# Nanobody substitutions against a metal-sulfur cluster assembly factor

A tryptophan in the C-terminal tail marks this site on the target, a metal-sulfur cluster assembly factor from Anaerolineae. All structures and outcomes here are computed predictions, unverified by measurement.

Target sequence: MTGLGSYSETKIERGEVEAIREALRGVFDPEIGMSVVDLGLIREIIPTEEGVEIKMILTTPFCPLASLMVSQVQSAAESAVDRPVKVTLGTEPWHPSMMSREWPA

Starting nanobody: QVQLVESGGGLVQPGGSLRLSCAASGFTISDALIGWYRQAPGKQRELVARFFDGDRTSYADSVKGRFTISGDNAKNTVYLQMNSLKPEDTAVYYCNAIDLYRLIGGSEPHYWGQGTQVTVSS

Computed backbone of the complex, before any changes:
């Protein structure tokens, strides 16, 4: 049904995902001093008809700054795309292997 | 008890080389984010290099191509090889560790060494 539109939407969706990911490289975990992207805290970025959904986790369930980090992720992502963004915290335990294999300077 | 001890600083002429060591005890270096920082007189401490588990490294632009961070798990020690040294590299160099298991568990994860002086002068 939407075959022609789905190819174009897929390229636009990849562009939105990459724009959001680049913006999120500027959002830092205050305890570690690494971006939420480099730490692998951004688990999913899903474009939908209503906007973009982001699933993130924290390095520890004991993080006192969880609300601040969620707010910073939402603000940075909304600045990167002109659509509503919903950020949710997942319960997946973070582990060090989730960190990016390629670290920018 | 966690401890980081830096060594290997000294006086060297421009163009020379030094190797800094950071010997760790009380945790395993492969379980930690390790960083070398430096602080020159009157300046803020700056990140020089960062290391995780043998294969994840990053460097400040000012040291790329001249400095190499590495680890030796058998000695529980991280190194900073500094080549082509410049007067601008003169600083106290600090080793830093973030113990990832303490971080995950909600315990204090941050540790600093006391620093080692590097002076690059003719």
């Amino acid at each position: 049904m939407t075959g022609l539109g789905s190819y174009s939407e897929t390229k636009i969706e990849r562009g939105e995902v990459e724009a959001i990911r680049e913006a999120l490289r500027g959002v830092f975990d205050p305890e570690i001093g690494m971006s939420v992207v480099d730490l692998g805290l951004i688990r999913e970025i899903i474009p939908t008809e209503e906007g973009v959904e982001i699933k993130m986790i924290l390095t520890t369930p004991f993080c006192p700054l969880a609300s601040l980090m969620v707010s910073q992720v939402q603000s940075a992502a909304e600045s990167a795309v002109d659509r509503p963004v919903k950020v949710t915290l997942g319960t997946e335990p973070w582990h060090p292997s989730m960190m990016s294999r390629e670290w920018p300077a | 008890q966690v401890q980081l001890v830096e060594s290997g600083g000294g006086l060297v002429q421009p163009g020379g080389s030094l190797r800094l060591s950071c010997a760790a005890s009380g945790f395993t270096i492969s379980d930690a984010l390790i960083g070398w920082y430096r602080q020159a007189p009157g300046k803020q401490r700056e990140l020089v290099a960062r290391f995780f588990d043998g294969d994840r490294t990053s460097y400040a632009d000012s040291v790329k191509g001249r400095f190499t961070i590495s680890g030796d798990n058998a000695k529980n020690t991280v190194y900073l090889q500094m080549n082509s040294l410049k007067p601008e590299d003169t600083a106290v160099y600090y080793c830093n560790a973030i113990d990832l298991y303490r971080l995950i568990g909600g315990s204090e994860p941050h540790y600093w060494g006391q620093g080692t002086q590097v002076t690059v002068s003719s």

Initially, the nanobody's CDR1 and CDR2 gather around that tryptophan, target W103, while CDR3 reaches target E31, I32, T60, W94 and P96. Residues not labelled as the target's belong to the nanobody. Each variant is built on and compared with the parent, the best design so far.

## 1. L103I

The predicted affinity conferred by L103I trails the parent's. In CDR3, leucine rests against target I32 and makes a backbone hydrogen bond to target T60. Isoleucine holds neither contact, suggesting that shape matters here beyond hydrophobicity.

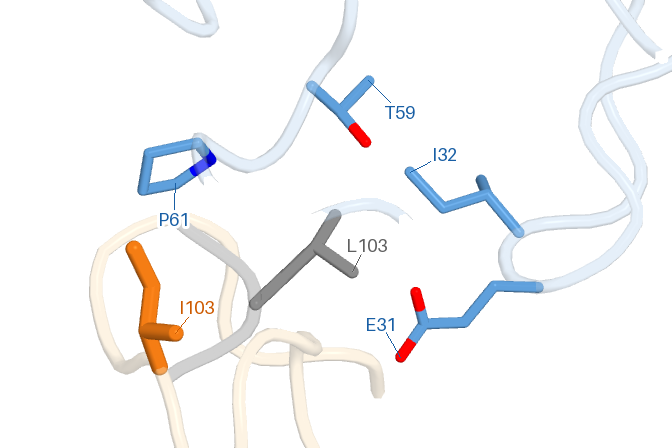
L103I, with the old side chain gray, the new one orange, and target E31, I32, T59 and P61 blue. Throughout, dashed lines are the polar contacts of just the one model drawn; the discussion ignores those that don't recur across predictions.

## 2. L100Y

For L100Y, modelled binding deteriorates sharply. This CDR3 tyrosine keeps leucine's contacts with target W94 and P96, adding target H95 and a hydrogen bond to the target W94 backbone. However, L33, F52 and L103 each lose a contact, perhaps the cost of accommodating it.

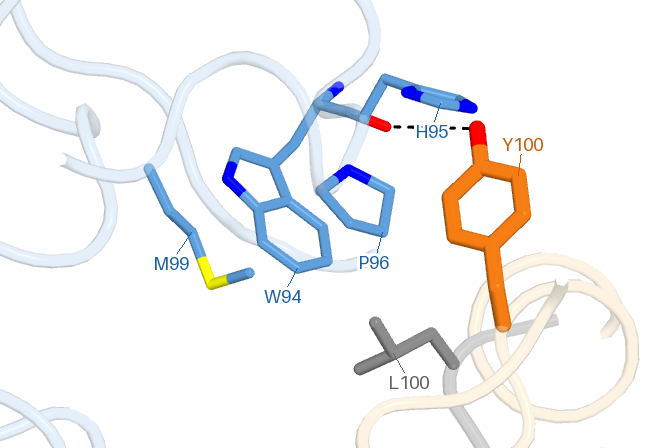
L100Y beside target W94, H95, P96 and M99.

## 3. T57I+L103G

If T57I+L103G is applied, binding is expected to fall steeply. Glycine gives up leucine's contacts, and position 57 in CDR2 stops grazing target W103. The nanobody shifts, and I104 loses its backbone hydrogen bond to target T60. Neither substitution can be blamed alone.

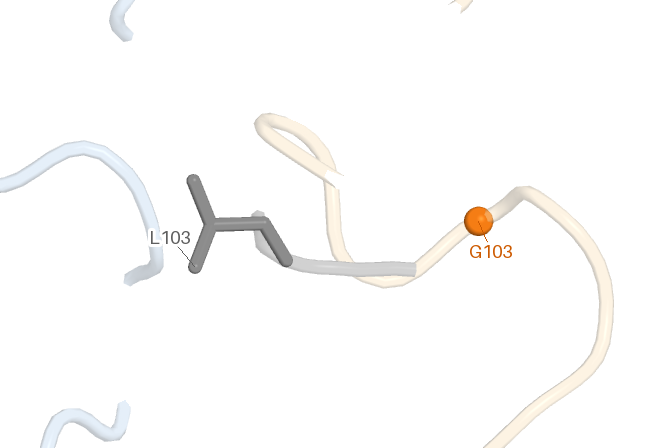
L103G, with the old binder overlaid on the new pose.

## 4. S58G+L100D

Swapped into the parent, S58G+L100D impairs predicted binding. Position 58 in CDR2 loses most of its contact with target W103, while aspartate only skims target W94 and H95 in a shifted pose. A charge may suit leucine's hydrophobic patch poorly, though either substitution could be responsible.

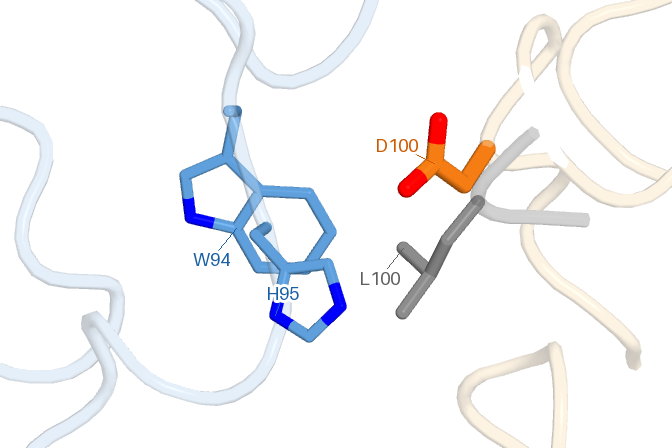
L100D near target W94 and H95, with the old binder overlaid on the new pose.

## 5. T57S+L103K

The T57S+L103K variant is predicted to bind less strongly. Position 57 stays peripheral. Lysine gains a salt bridge to target E31 and a hydrogen bond to target T59, but positions 103 and 104 lose their backbone bonds to target T60, which may outweigh those gains.

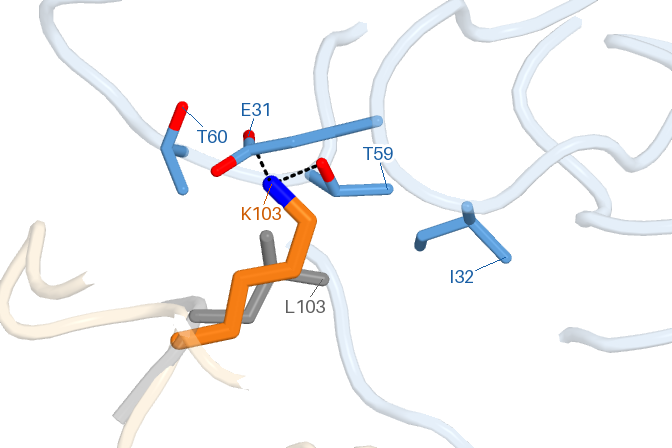
L103K among target E31, I32, T59 and T60.

## 6. G105L

The computed affinity with G105L roughly equals that of the parent, which is retained. Like glycine, leucine at this CDR3 position only brushes target F62, so the added bulk apparently finds little use.

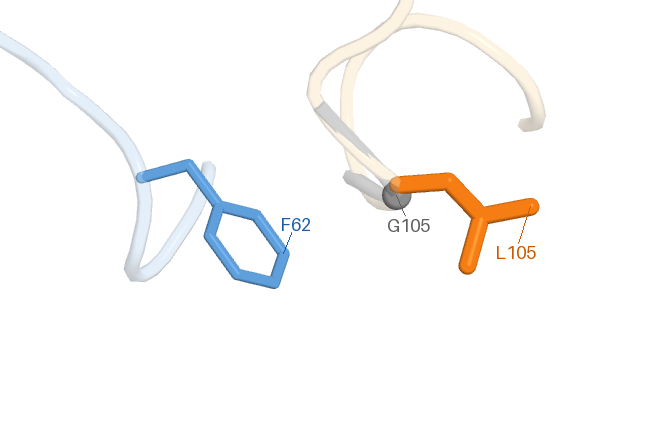
G105L near target F62.

## 7. L103S

For L103S, predicted binding deteriorates greatly. Serine keeps none of leucine's contacts, and neighbouring I104 loses its bond to target T60. A small side chain may be unable to seat this stretch of loop.

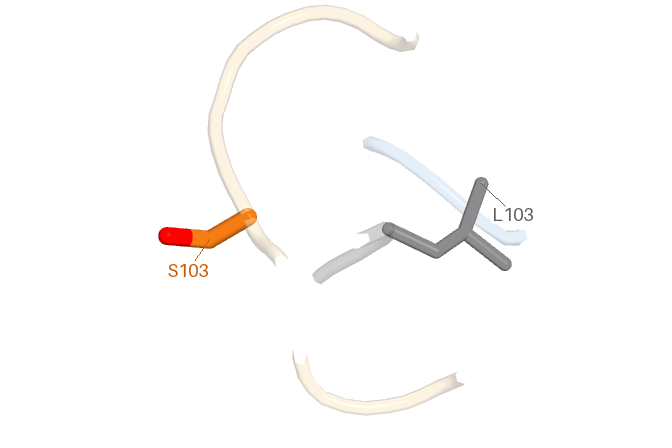
L103S, with the old binder superimposed on the new pose.

## 8. L33Y+G106L

With L33Y+G106L applied, binding is expected to drop sharply. In the parent, L33 of CDR1 nestles against target M34, M99 and W103, and G106 of CDR3 skims target T60 and F62. The variant cannot be placed reliably, so crowding by the larger residues is only a guess.

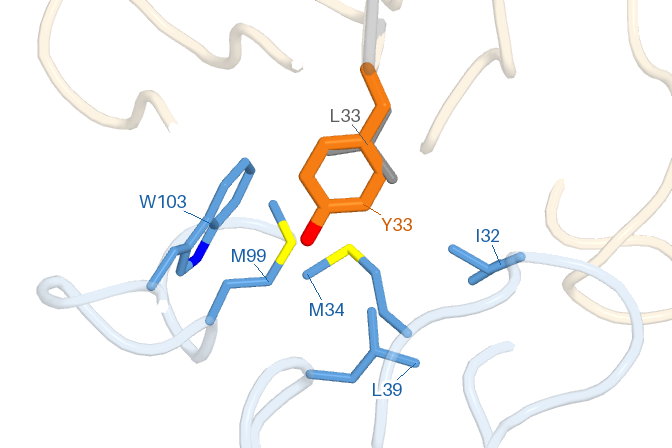
L33Y overlaid on the earlier pose, with target I32, M34, L39, M99 and W103.

## 9. Y101E

Introduced into the parent, Y101E boosts predicted binding and is carried forward. Neither residue at this CDR3 position touches the target consistently. The only new feature puts E108 near the like-charged target E31, so the contacts do not explain the gain.

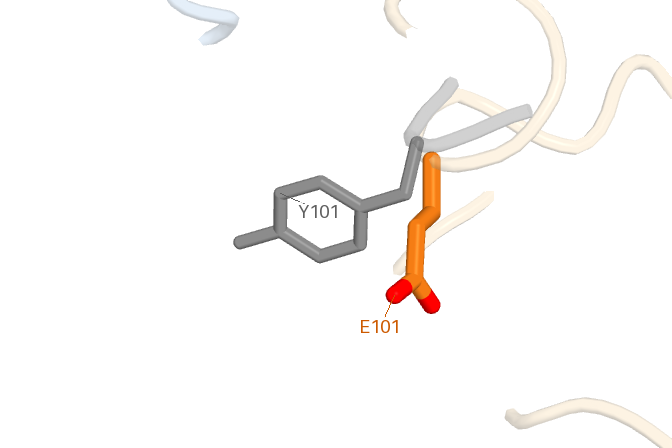
Y101E in close-up.

## 10. L100F+L103H

The L100F+L103H variant is predicted to bind more strongly and becomes the parent. Phenylalanine keeps target W94 and P96 and also reaches target I32 and M99. Histidine retains the contacts leucine now makes with target E31, I32 and T59, adding a hydrogen bond to target T59 and a backbone bond to target T60. A nonpolar ring plausibly suits the first patch and a polar ring the second, but their contributions are not separated.

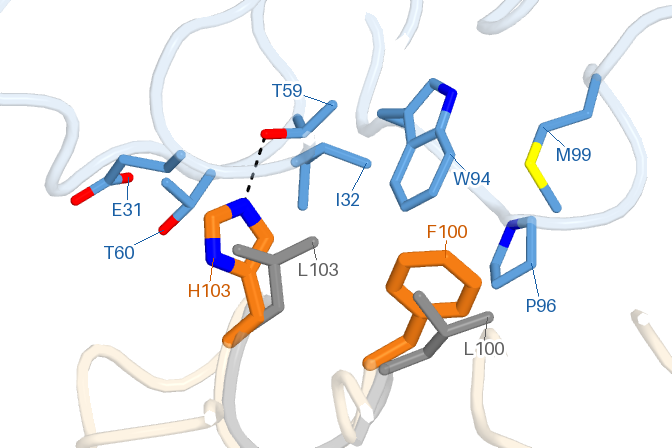
L100F+L103H with target E31, I32, T59, T60, W94, P96 and M99.

## 11. H103P+I104V

The modelled affinity conferred by H103P+I104V falls far short of the parent's. Proline touches only target T60, valine lets go of target W94, and both positions lose their hydrogen bonds. Proline's rigid backbone, valine's shorter reach, or both may unseat the loop.

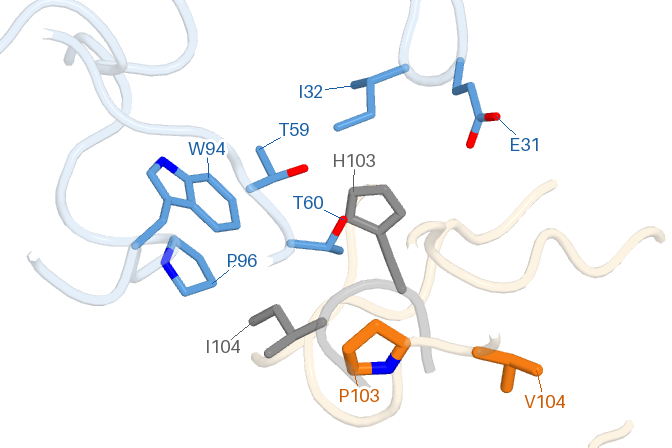
H103P+I104V with target E31, I32, T59, T60, W94 and P96.

## 12. D55E+I98W

For D55E+I98W, computed binding weakens. Position 55 in CDR2 keeps its salt bridge to target R101. In CDR3, tryptophan adds target E31 to isoleucine's contact with target I32, but F100, H103 and H110 each lose a contact with that pair, as if displaced by the large ring.

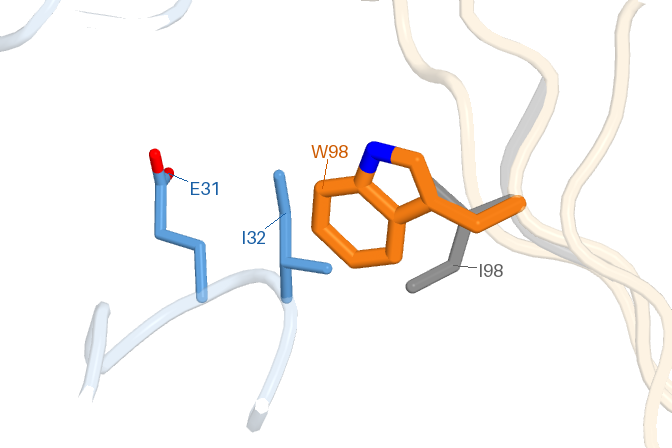
I98W beside target E31 and I32.

## 13. F51M+I104T

If F51M+I104T is applied, predicted binding goes down steeply. Position 51 in CDR2 remains at the fringe of target W103. Threonine still meets target W94 but lacks isoleucine's backbone bond to target T60, a plausible cause that this pair does not isolate.

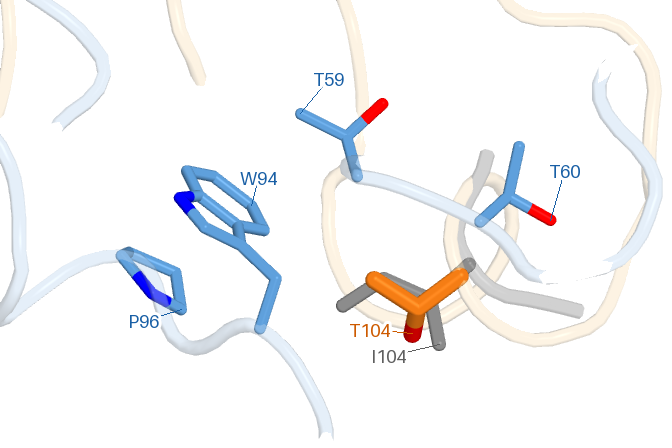
I104T with target T59, T60, W94 and P96.

## 14. F52Y+R56W

Swapped into CDR2, F52Y+R56W severely impairs modelled binding. Tryptophan trades arginine's hydrogen bonds to the backbone of target S97, M99 and S100 for contact with target M34. Both substituted positions, along with L33 and R50, lose target W103, suggesting that the cluster around it opens.

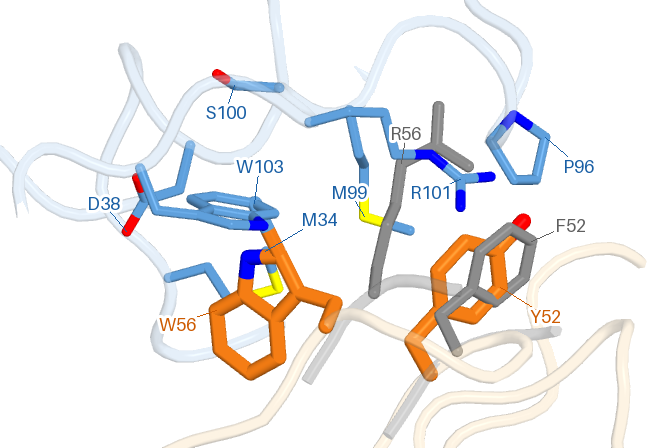
F52Y+R56W with target M34, P96, M99, S100, R101 and W103.

## 15. F52N

The F52N variant is expected to bind far less strongly. Asparagine keeps target M99 and W103 but loses target P96, and the salt bridge from D55 to target R101 disappears. A small amide seems a poor replacement for a ring on this hydrophobic surface.

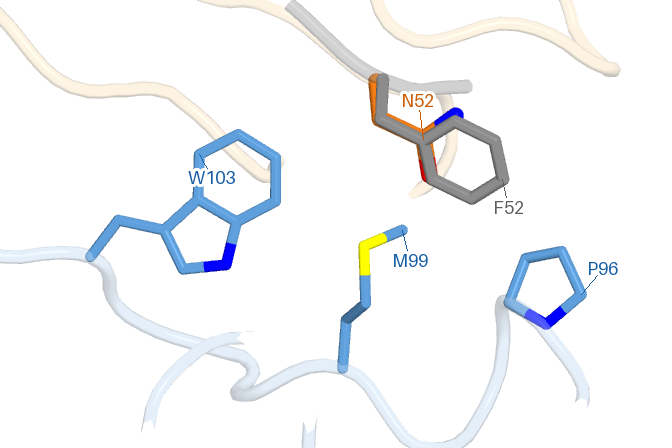
F52N beside target P96, M99 and W103.

## 16. G54E+P109S

The predicted affinity conferred by G54E+P109S exceeds the parent's, and both substitutions are kept. Neither position, in CDR2 and CDR3 respectively, has a lasting target contact before or after. R56 exchanges a hydrogen bond to target S100 for packing against target M99 and S100, which does not clearly explain the gain.

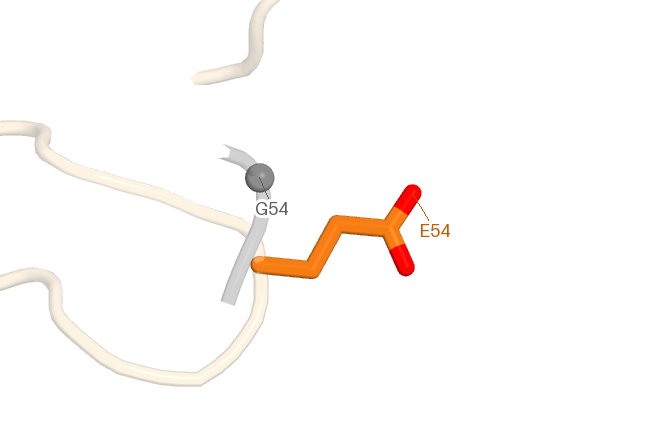
G54E in close-up.

## 17. G106S

For G106S, modelled binding deteriorates sharply. Glycine lightly touches target T60 and F62, whereas serine grazes target E31. H103 and I104 both lose their backbone bonds to target T60, so the loop may depend on glycine's conformational freedom.

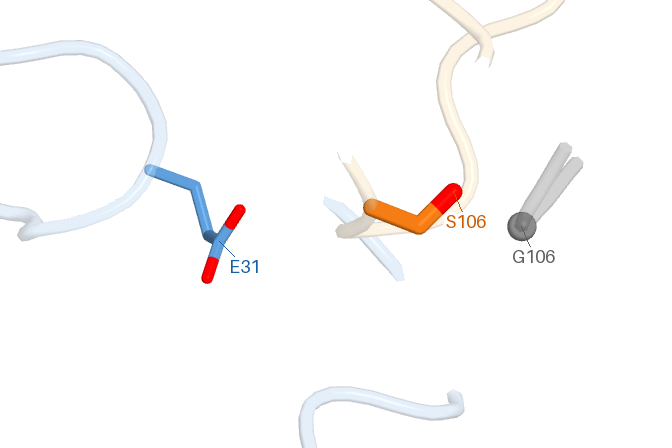
G106S near target E31, with the old binder overlaid on the new pose.

## 18. F100M+H103L

With F100M+H103L applied, binding is expected to go down. Methionine preserves phenylalanine's contacts with target W94, P96 and M99. Leucine keeps only target I32, so losing histidine's bonds to target T59 and T60 is a plausible cause, though methionine may contribute.

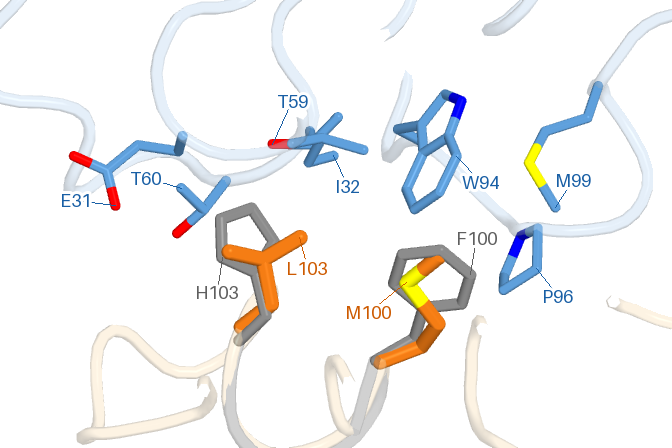
F100M+H103L with target E31, I32, T59, T60, W94, P96 and M99.

## What the target wants

The best design is variant 16, carrying G54E+L100F+Y101E+L103H+P109S. It is predicted to bind far more strongly than the starting nanobody, with a confidently modelled interface.

Final sequence: QVQLVESGGGLVQPGGSLRLSCAASGFTISDALIGWYRQAPGKQRELVARFFDEDRTSYADSVKGRFTISGDNAKNTVYLQMNSLKPEDTAVYYCNAIDFERHIGGSESHYWGQGTQVTVSS

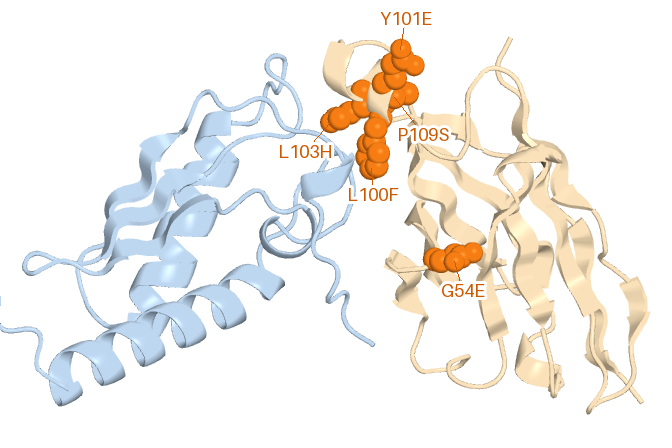
The final complex, with the target pale blue, the binder pale orange, and side chains that differ from the start as orange spheres.

Around the target's tail, the predictions favor hydrophobic L33 and F52 against target W103, supported by S58. They also favor an acid at 55 to pair with target R101, and arginine at 56 to hydrogen-bond to the target backbone.

In CDR3, they favor phenylalanine at 100 over target W94, P96 and M99, together with histidine at 103, which both packs and hydrogen-bonds at target T59 and T60. I98 covers target I32, H110 bonds to the backbone of target E31, and I104 links target T60 and W94, apparently helped by glycine at 106. E101 and the E54 and S109 pair are favored without steady contacts of their own.

The predictions argue against tyrosine at 100, small or beta-branched residues at 103, and a small polar residue at 52. New contacts alone are a poor guide: every variant that loses the backbone bond from position 104 to target T60 is predicted to bind more weakly, whatever it gains elsewhere.